# Nanobody substitutions against a response regulatory domain-containing protein

The target is a response regulatory domain-containing protein from Alphaproteobacteria.

Target sequence: MVSRLLPMRPHRARIVLVEDNDAVRQSLTILLRTRGYAVEQYRHGIELLNNRVLPEADCLLIDYKMPLINGIELLDRLRKNGFTIPALLITGVVSTTLTARALSCGFVQVIEKPDLDASLIEHIERLVESAGK

Starting nanobody, numbered sequentially along its chain: QVQLQESGGGLVQAGGSLRLSCAASGITISKNDMAWYRQTPGKQRERIAIILSNGLTNYVDSVKGRFTISRDDAKNTMYLQMNSLIPEDTAVYYCNLREANPYRARRFWGRGTQVTVSS

Here is the predicted structure of the unmutated complex.
Amino acid sequence: MVSRLLPMRPHRARIVLVEDNDAVRQSLTILLRTRGYAVEQYRHGIELLNNRVLPEADCLLIDYKMPLINGIELLDRLRKNGFTIPALLITGVVSTTLTARALSCGFVQVIEKPDLDASLIEHIERLVESAGK
Amino acid sequence: QVQLQESGGGLVQAGGSLRLSCAASGITISKNDMAWYRQTPGKQRERIAIILSNGLTNYVDSVKGRFTISRDDAKNTMYLQMNSLIPEDTAVYYCNLREANPYRARRFWGRGTQVTVSS
């Protein structure tokens, strides 16, 4: 049984990050990779929609305020295309209205950008720590 | 309990064909995303083919046109038809199911089946 002797996978999980701000995108990527996650970055939500099949991912991390298509609209279109991967919304400004819209669209949680530390990692861990390793 | 069991691996000469099977129990494959991964020693697993719950399929470039993923919902079994095999296809092949759940990322893996392509 050769498979039991081979490495399974080095990363904790795979994250797709959609964030148009270069500095924020790079900071988040470093944070996540330092914690053992694989990160595939997208600057534009439209690029992700043009894929016929989502890239390999266990969790989507999507910025709300982006040109052309906001994060809530992006997830809505992804869900209509059959993508059911859990998603977290990141935003610079949180409001009751935005949070309600995000959750009704299927986001698991809305995370304010200044609080992108252990709280973000804890949410991701809960979403991706599952059976079947 | 969810279980995935691969079969159909083995030794084959270059240019030959194999069909891998992945039988699932404890979960319905037609409502979830299924994929084939492969791994060579010292490298990370790579996803080579995926079939979504809605039937959409995708392949990495190195297998496109040679490999076909499919499923038989009545048998709860996924397949990988592998044609025109080359030595670079030598790897352990793993069946993967990702639960189609928007609120959590659950994955299940089979034990793997060895495919060896001789030159």

All structures and outcomes here are computed predictions, and none has been measured in a laboratory.

## The arginines of CDR3

The first variant puts lysine in place of Arg98 and leucine in place of Arg107, and according to the prediction it is far worse at holding the target. In the starting design, which is the initial template, Arg98 hydrogen-bonds to the backbone of target Ala57 and rests against target Ile85, while Arg107 forms a salt bridge with target Asp58. The variant has no reliable placement on the target. Leucine cannot pair with a carboxylate and lysine offers fewer hydrogen-bond donors, so either could be responsible.

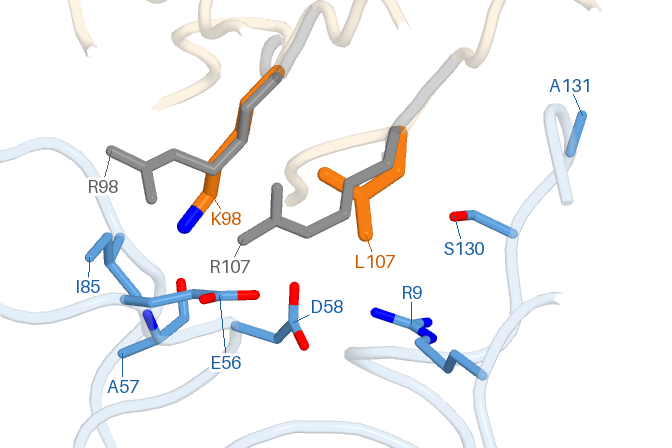
Lys98 and Leu107 overlaid on the template's pose near target Ala57, Asp58 and Ile85, with old side chains gray, new ones orange and target residues blue. Throughout, dashed lines are the polar contacts of just the one model drawn; a bond that most other predictions lack is treated as absent in the text.

With glutamine in place of Arg98 and phenylalanine in place of Tyr103, predicted binding strength is far lower than for the template. Glutamine is shorter than arginine and uncharged, while phenylalanine lacks the hydroxyl of a tyrosine that grazes target Pro86, Val108 and Leu127. The modelled pose is uncertain, and the two effects cannot be separated.

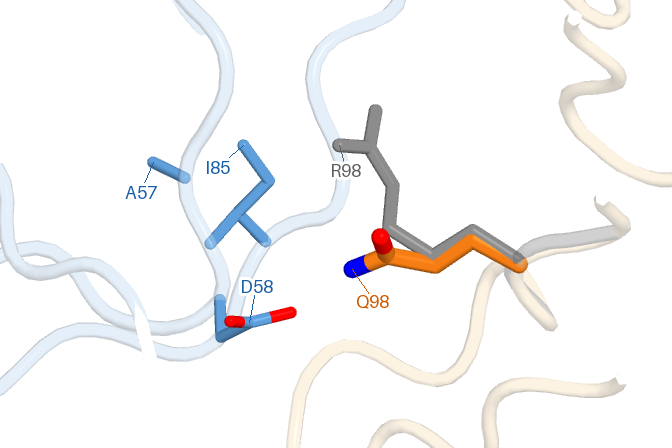
Gln98 overlaid on the template's pose beside target Ala57, Asp58 and Ile85.

Carrying lysine in place of Arg104 and isoleucine in place of Arg106, the binder is expected to attach more firmly. Lys104 keeps the arginine's light contact with target Pro86 and Leu127 and also brushes target Arg126. Ile106 gives up a marginal contact with target Ser130. Elsewhere, Arg98 loses its bond to target Ala57, Ala105 no longer leans on target Pro86, and Arg107 retains its salt bridge without its close packing. These contacts do not explain the gain. This variant becomes the template.

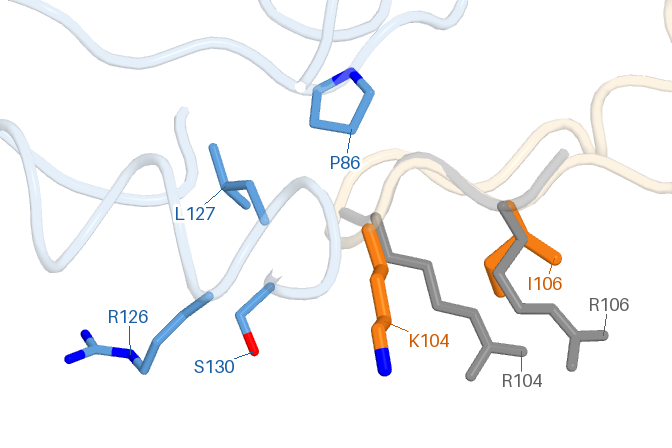
Lys104 and Ile106 with target Pro86, Arg126, Leu127 and Ser130.

## Position 103 and the surrounding loops

The variant with isoleucine in place of Asp33 and glycine in place of Tyr103 is predicted to lose much of its affinity. In the template, Asp33 of CDR1 only skims target Gly82 and Thr84, and Tyr103 sits loosely against target Pro86, Val108 and Leu127. No dependable pose emerges for the variant. Glycine removes the ring and makes the backbone more flexible, which may unsettle CDR3, although losing the charge at position 33 could also matter.

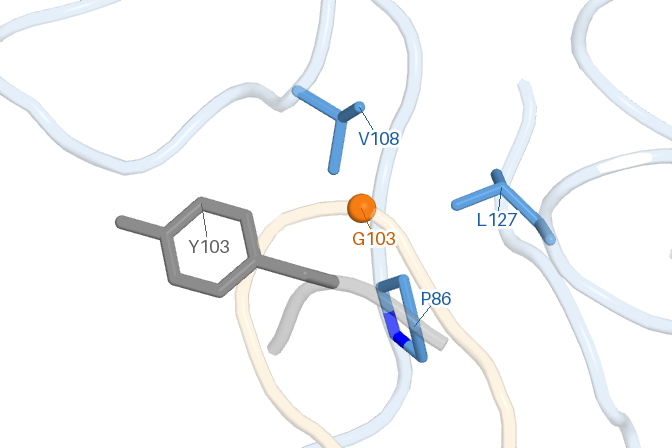
Gly103 with target Pro86, Val108 and Leu127.

What valine in place of Tyr103 and tryptophan in place of Lys104 do to predicted binding is weaken it sharply. Both original residues lie lightly on target Pro86 and Leu127. Valine may be too short to reach this nonpolar patch, and tryptophan replaces a flexible, charged chain with a bulky ring system. The complex is too uncertain to show which matters.

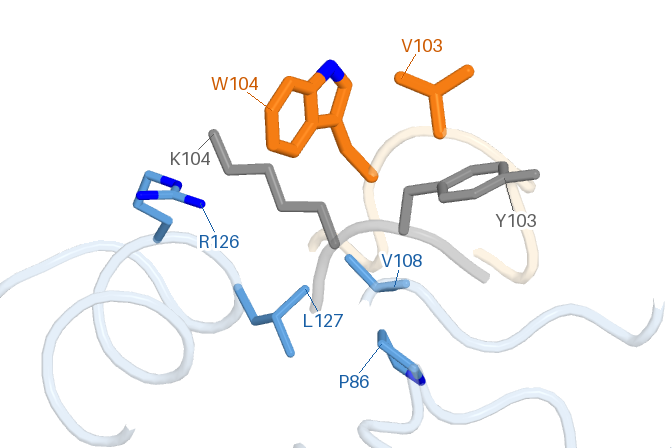
Val103 and Trp104 overlaid on the template's pose near target Pro86, Val108, Arg126 and Leu127.

As a result of arginine in place of Leu56 and arginine in place of Tyr103, much of the computed affinity is lost. The binder's Leu56, in CDR2, has no consistent target contact in the template, and the variant has no well-defined pose. A charged group at position 103 plausibly suits the nonpolar surroundings less well than an aromatic ring, but Arg56 may contribute too.

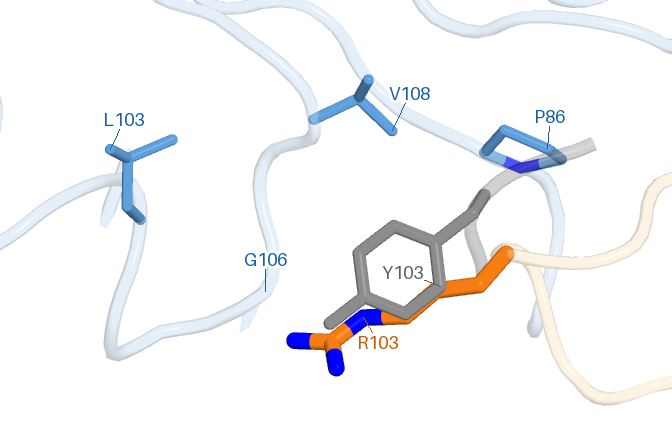
Arg103 overlaid on the template's pose near target Pro86, Leu103, Gly106 and Val108.

## The pairing with target Asp58

According to the prediction, leucine in place of Asn54 and lysine in place of Arg107 make the binder much worse at holding the target. The binder's Asn54 hydrogen-bonds to the backbone of target Asn81, which a leucine side chain cannot do. Lysine preserves the charge facing target Asp58, but lacks the flat guanidinium group that can engage both carboxylate oxygens. The variant's placement is unreliable, so these explanations remain inferences.

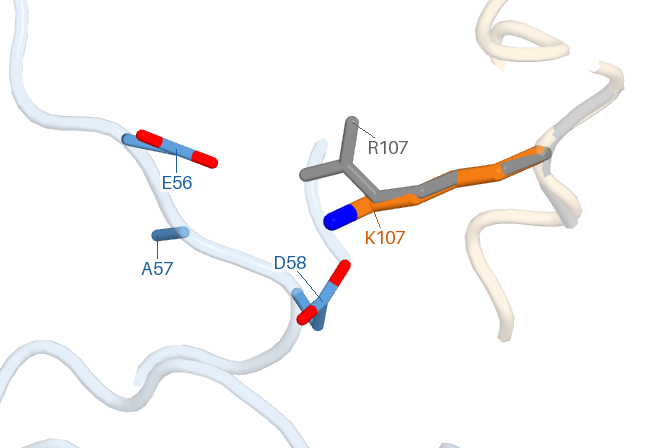
Lys107 overlaid on the template's pose beside target Glu56, Ala57 and Asp58.

Binding strength for the variant with isoleucine in place of Tyr103 and lysine in place of Arg107 also seems far below the template's in the prediction. The substitutions alter both the light contact around target Pro86 and the salt bridge to target Asp58, and no credible pose results. Lys107 appears in two weakened variants, suggesting that charge alone is insufficient here, though each has a second substitution.

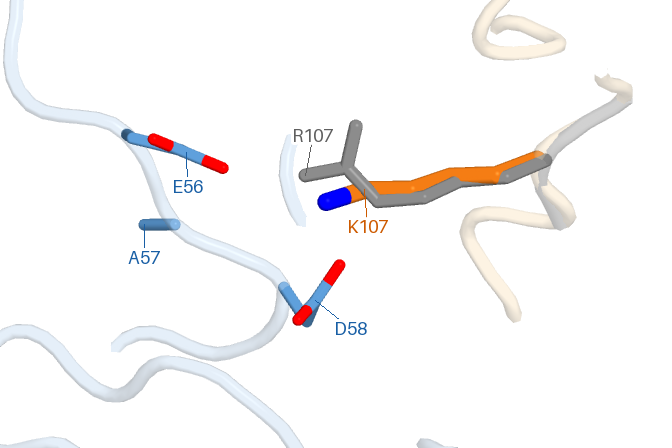
Lys107 from the variant containing Ile103, overlaid on the template's pose near target Glu56, Ala57 and Asp58.

## CDR2 and the CDR3 backbone

Carrying methionine in place of Leu56 and threonine in place of Ala105, the binder is predicted to attach far more firmly. Met56 packs against target Leu54, where the leucine had no lasting contact. Ala105 lay against target Asp58 and Val128 and shared a main-chain hydrogen bond with target Leu127. Thr105 gives up the Val128 packing, keeps the rest, and adds hydrogen bonds to the backbone of target Asp58 and, main chain to main chain, to target Glu129.

Elsewhere, the binder's Gln44 packs against target His11 and Arg98 bonds to target Thr84, while Ala100 loses its packing on that threonine. Methionine's flexible reach and threonine's hydroxyl offer plausible explanations, but neither substitution is tested alone. Both are carried into the new template.

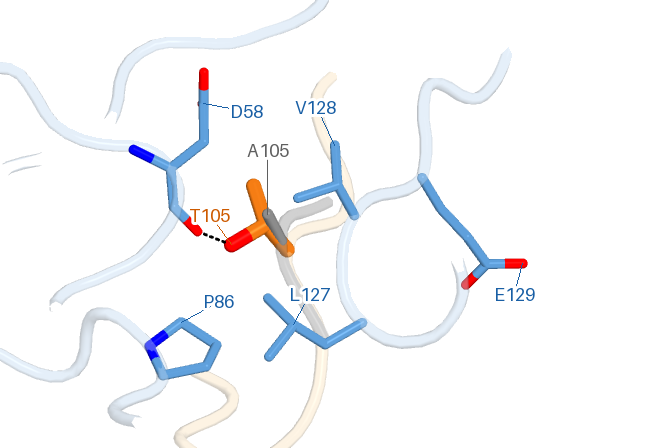
Thr105 with target Asp58, Pro86, Leu127, Val128 and Glu129.

The variant with aspartate in place of Leu52 and histidine in place of Asn54 is expected to lose affinity heavily. The binder's Leu52 packs against target Leu54 in the template, and its Asn54 now only brushes target Asn81 and Gly82. The variant cannot be placed with confidence. A carboxylate against a leucine would be costly to strip of water, and the larger histidine may also fit poorly.

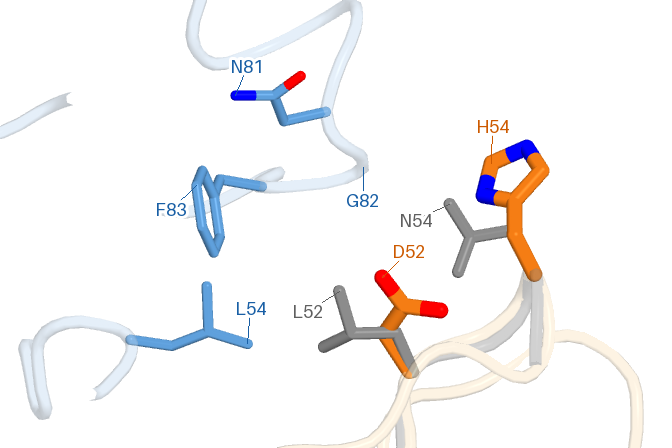
Asp52 and His54 overlaid on the template's pose near target Leu54, Asn81, Gly82 and Phe83.

The predicted effect of glutamine in place of Asp33 and arginine in place of Lys104 is to weaken binding greatly. Gln33 loses the aspartate's faint contact with target Thr84. Arg104 forms a salt bridge with target Glu129, which the lysine only grazes. The contacts do not account for the decline, and they show that a new salt bridge need not mean a better design.

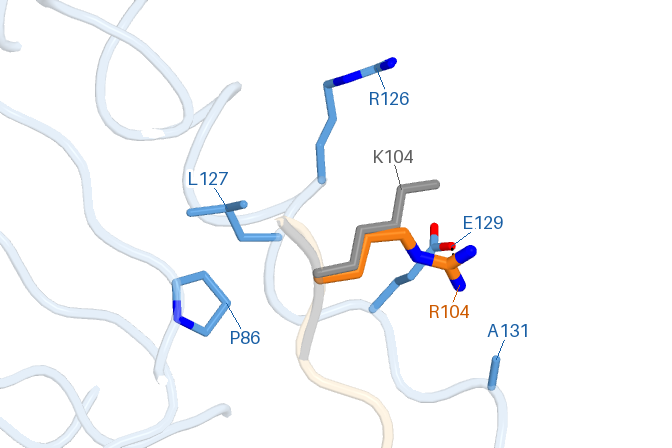
Arg104 with target Pro86, Arg126, Leu127, Glu129 and Ala131.

As a result of tyrosine in place of Leu52 and valine in place of Arg98, predicted affinity falls steeply. Tyrosine may crowd the spot where Leu52 meets target Leu54. Valine cannot reproduce the side-chain hydrogen bond from Arg98 to target Thr84, and may not reach target Ile85. Without a trustworthy pose, neither explanation can be confirmed.

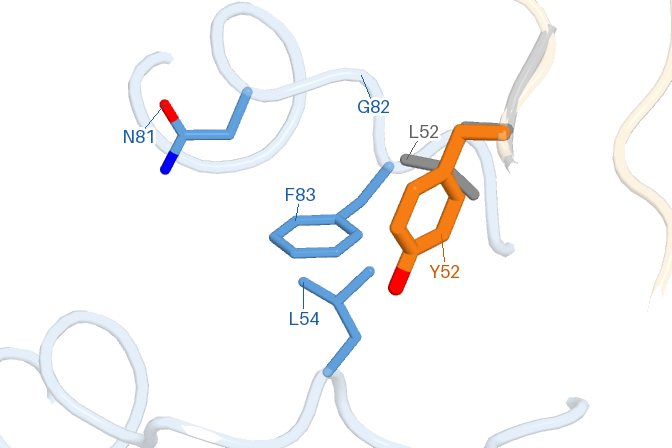
Tyr52 overlaid on the template's pose near target Leu54, Asn81, Gly82 and Phe83.

## Residues facing target Val53, Thr84 and Glu129

According to the prediction, alanine in place of Tyr59 and leucine in place of Ile106 leave the binder far worse at holding the target. Tyr59 makes only glancing contact with target Val53, as Ile106 does with target Glu129 and Ala131, yet the variant has no settled pose. Such slight contacts do not explain the loss; these residues may instead support the binder's own shape.

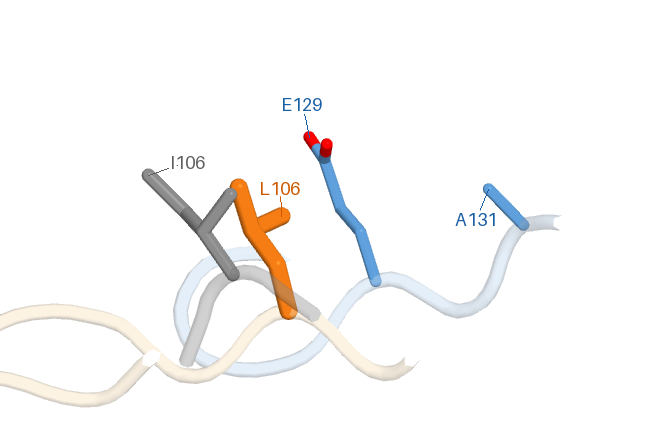
Leu106 with target Glu129 and Ala131.

With arginine in place of Tyr59 and serine in place of Asn101, computed binding strength is much lower than for the template. Arg59 loses the touch on target Val53, while Ser101 skims target Ile85 as well as the asparagine's neighbors, target Thr84 and Pro86.

Other binder residues also change partners. Arg47 trades its bond to the backbone of target Leu54 for a salt bridge with target Glu56, against which Ile50 now packs. Leu52 loses its packing on target Leu54, and Arg98 shifts its hydrogen bond from target Thr84 to the backbone of target Ala57. The new contacts apparently do not make up for the loosened grip on target Leu54 and Thr84.

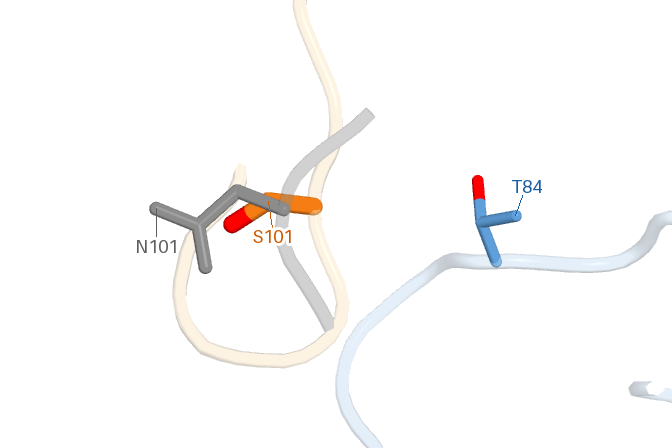
Ser101 beside target Thr84.

Carrying glutamate in place of Asn58 and lysine in place of Arg98, the binder is expected to attach far less firmly. The binder's Asn58 rests on target Val53, a poor partner for a charged glutamate, and Arg98 engages target Thr84 and Ile85. The variant's pose is doubtful. Every replacement of Arg98 accompanies a large predicted loss, suggesting a need for its reach and guanidinium group, although none is isolated.

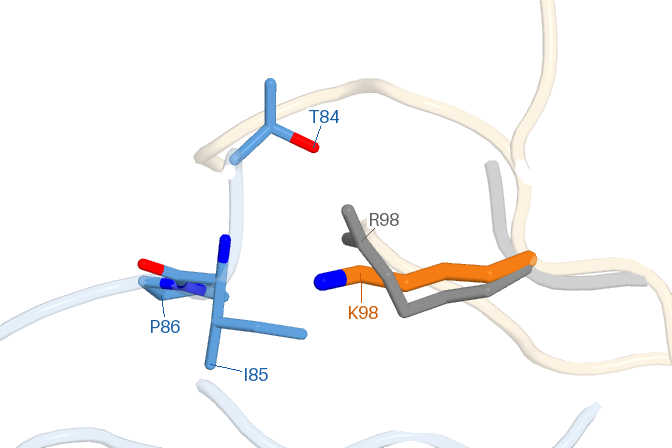
Lys98 overlaid on the template's pose near target Thr84, Ile85 and Pro86.

The variant with phenylalanine in place of Met56 and valine in place of Pro102 is predicted to lose a great deal of affinity. A rigid ring may not settle against target Leu54 as methionine does. Pro102 lightly touches a stretch of the target that includes Arg79, Thr84 and Gly106, and its constrained backbone may help shape CDR3. The uncertain pose leaves both possibilities open.

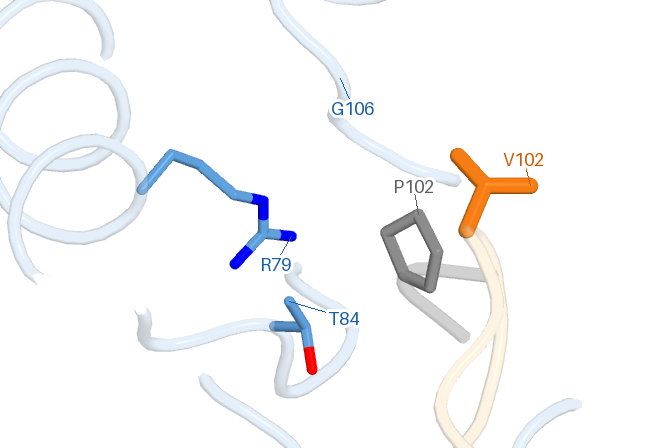
Val102 overlaid on the template's pose near target Arg79, Thr84 and Gly106.

What glycine in place of Lys104 and alanine in place of Thr105 do to modelled binding is weaken it severely, and no convincing pose remains. Alanine removes the hydroxyl available to the backbone of target Asp58, while glycine may loosen the segment that pairs with target Leu127 and Glu129. Earlier templates adopt a defined pose with Ala105, so the reversion alone probably does not explain the whole effect.

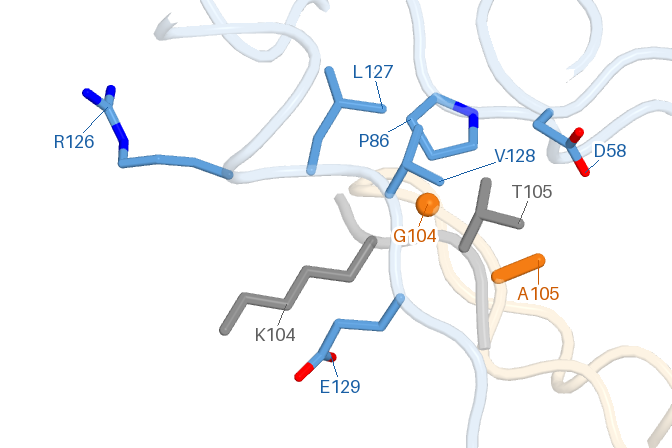
Gly104 and Ala105 overlaid on the template's pose near target Asp58, Pro86 and Arg126 through Glu129.

## The interface as a whole

The best design carries Met56, Lys104, Thr105 and Ile106. It is predicted to bind far better than the starting nanobody, and its interface is modelled with confidence.

Final sequence: QVQLQESGGGLVQAGGSLRLSCAASGITISKNDMAWYRQTPGKQRERIAIILSNGMTNYVDSVKGRFTISRDDAKNTMYLQMNSLIPEDTAVYYCNLREANPYKTIRFWGRGTQVTVSS

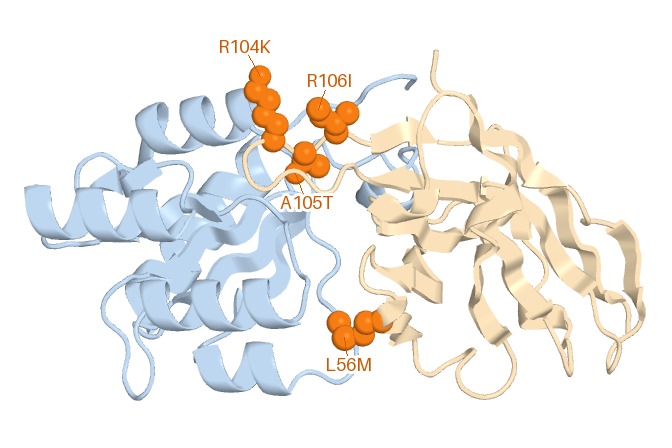
The final complex, with the target pale blue, the binder pale orange and the side chains that differ from the start as orange spheres.

The predictions favor a CDR3 that pairs its backbone with target Leu127, Glu129 and Ala131. Within that loop they favor a small hydroxyl-bearing threonine at 105 and arginine at 107, both engaging target Asp58, and arginine at 98 against target Thr84 and Ile85. Tyr103 and Phe108 supply aromatic packing on target Val108 and Ala131, respectively.

In CDR2, the preferred side chains are aliphatic at 52 and 56, where leucine and methionine meet target Leu54, and neutral at 58, against target Val53. The framework contributes too, through positions left untested: Tyr37 and Arg47 engage target Glu56, Arg47 also bonds to the backbone of target Leu54, and Gln44 lies along target Met8 through His11.

The predictions disfavor replacing Arg98 or Arg107, even with lysine, and placing charges or bulky rings against target Leu54. They also favor keeping Asp33, Asn54, Tyr59, Pro102, Tyr103 and Lys104 despite their modest contacts. Because every variant combines two substitutions, these preferences are firmer for the combinations than for any single residue.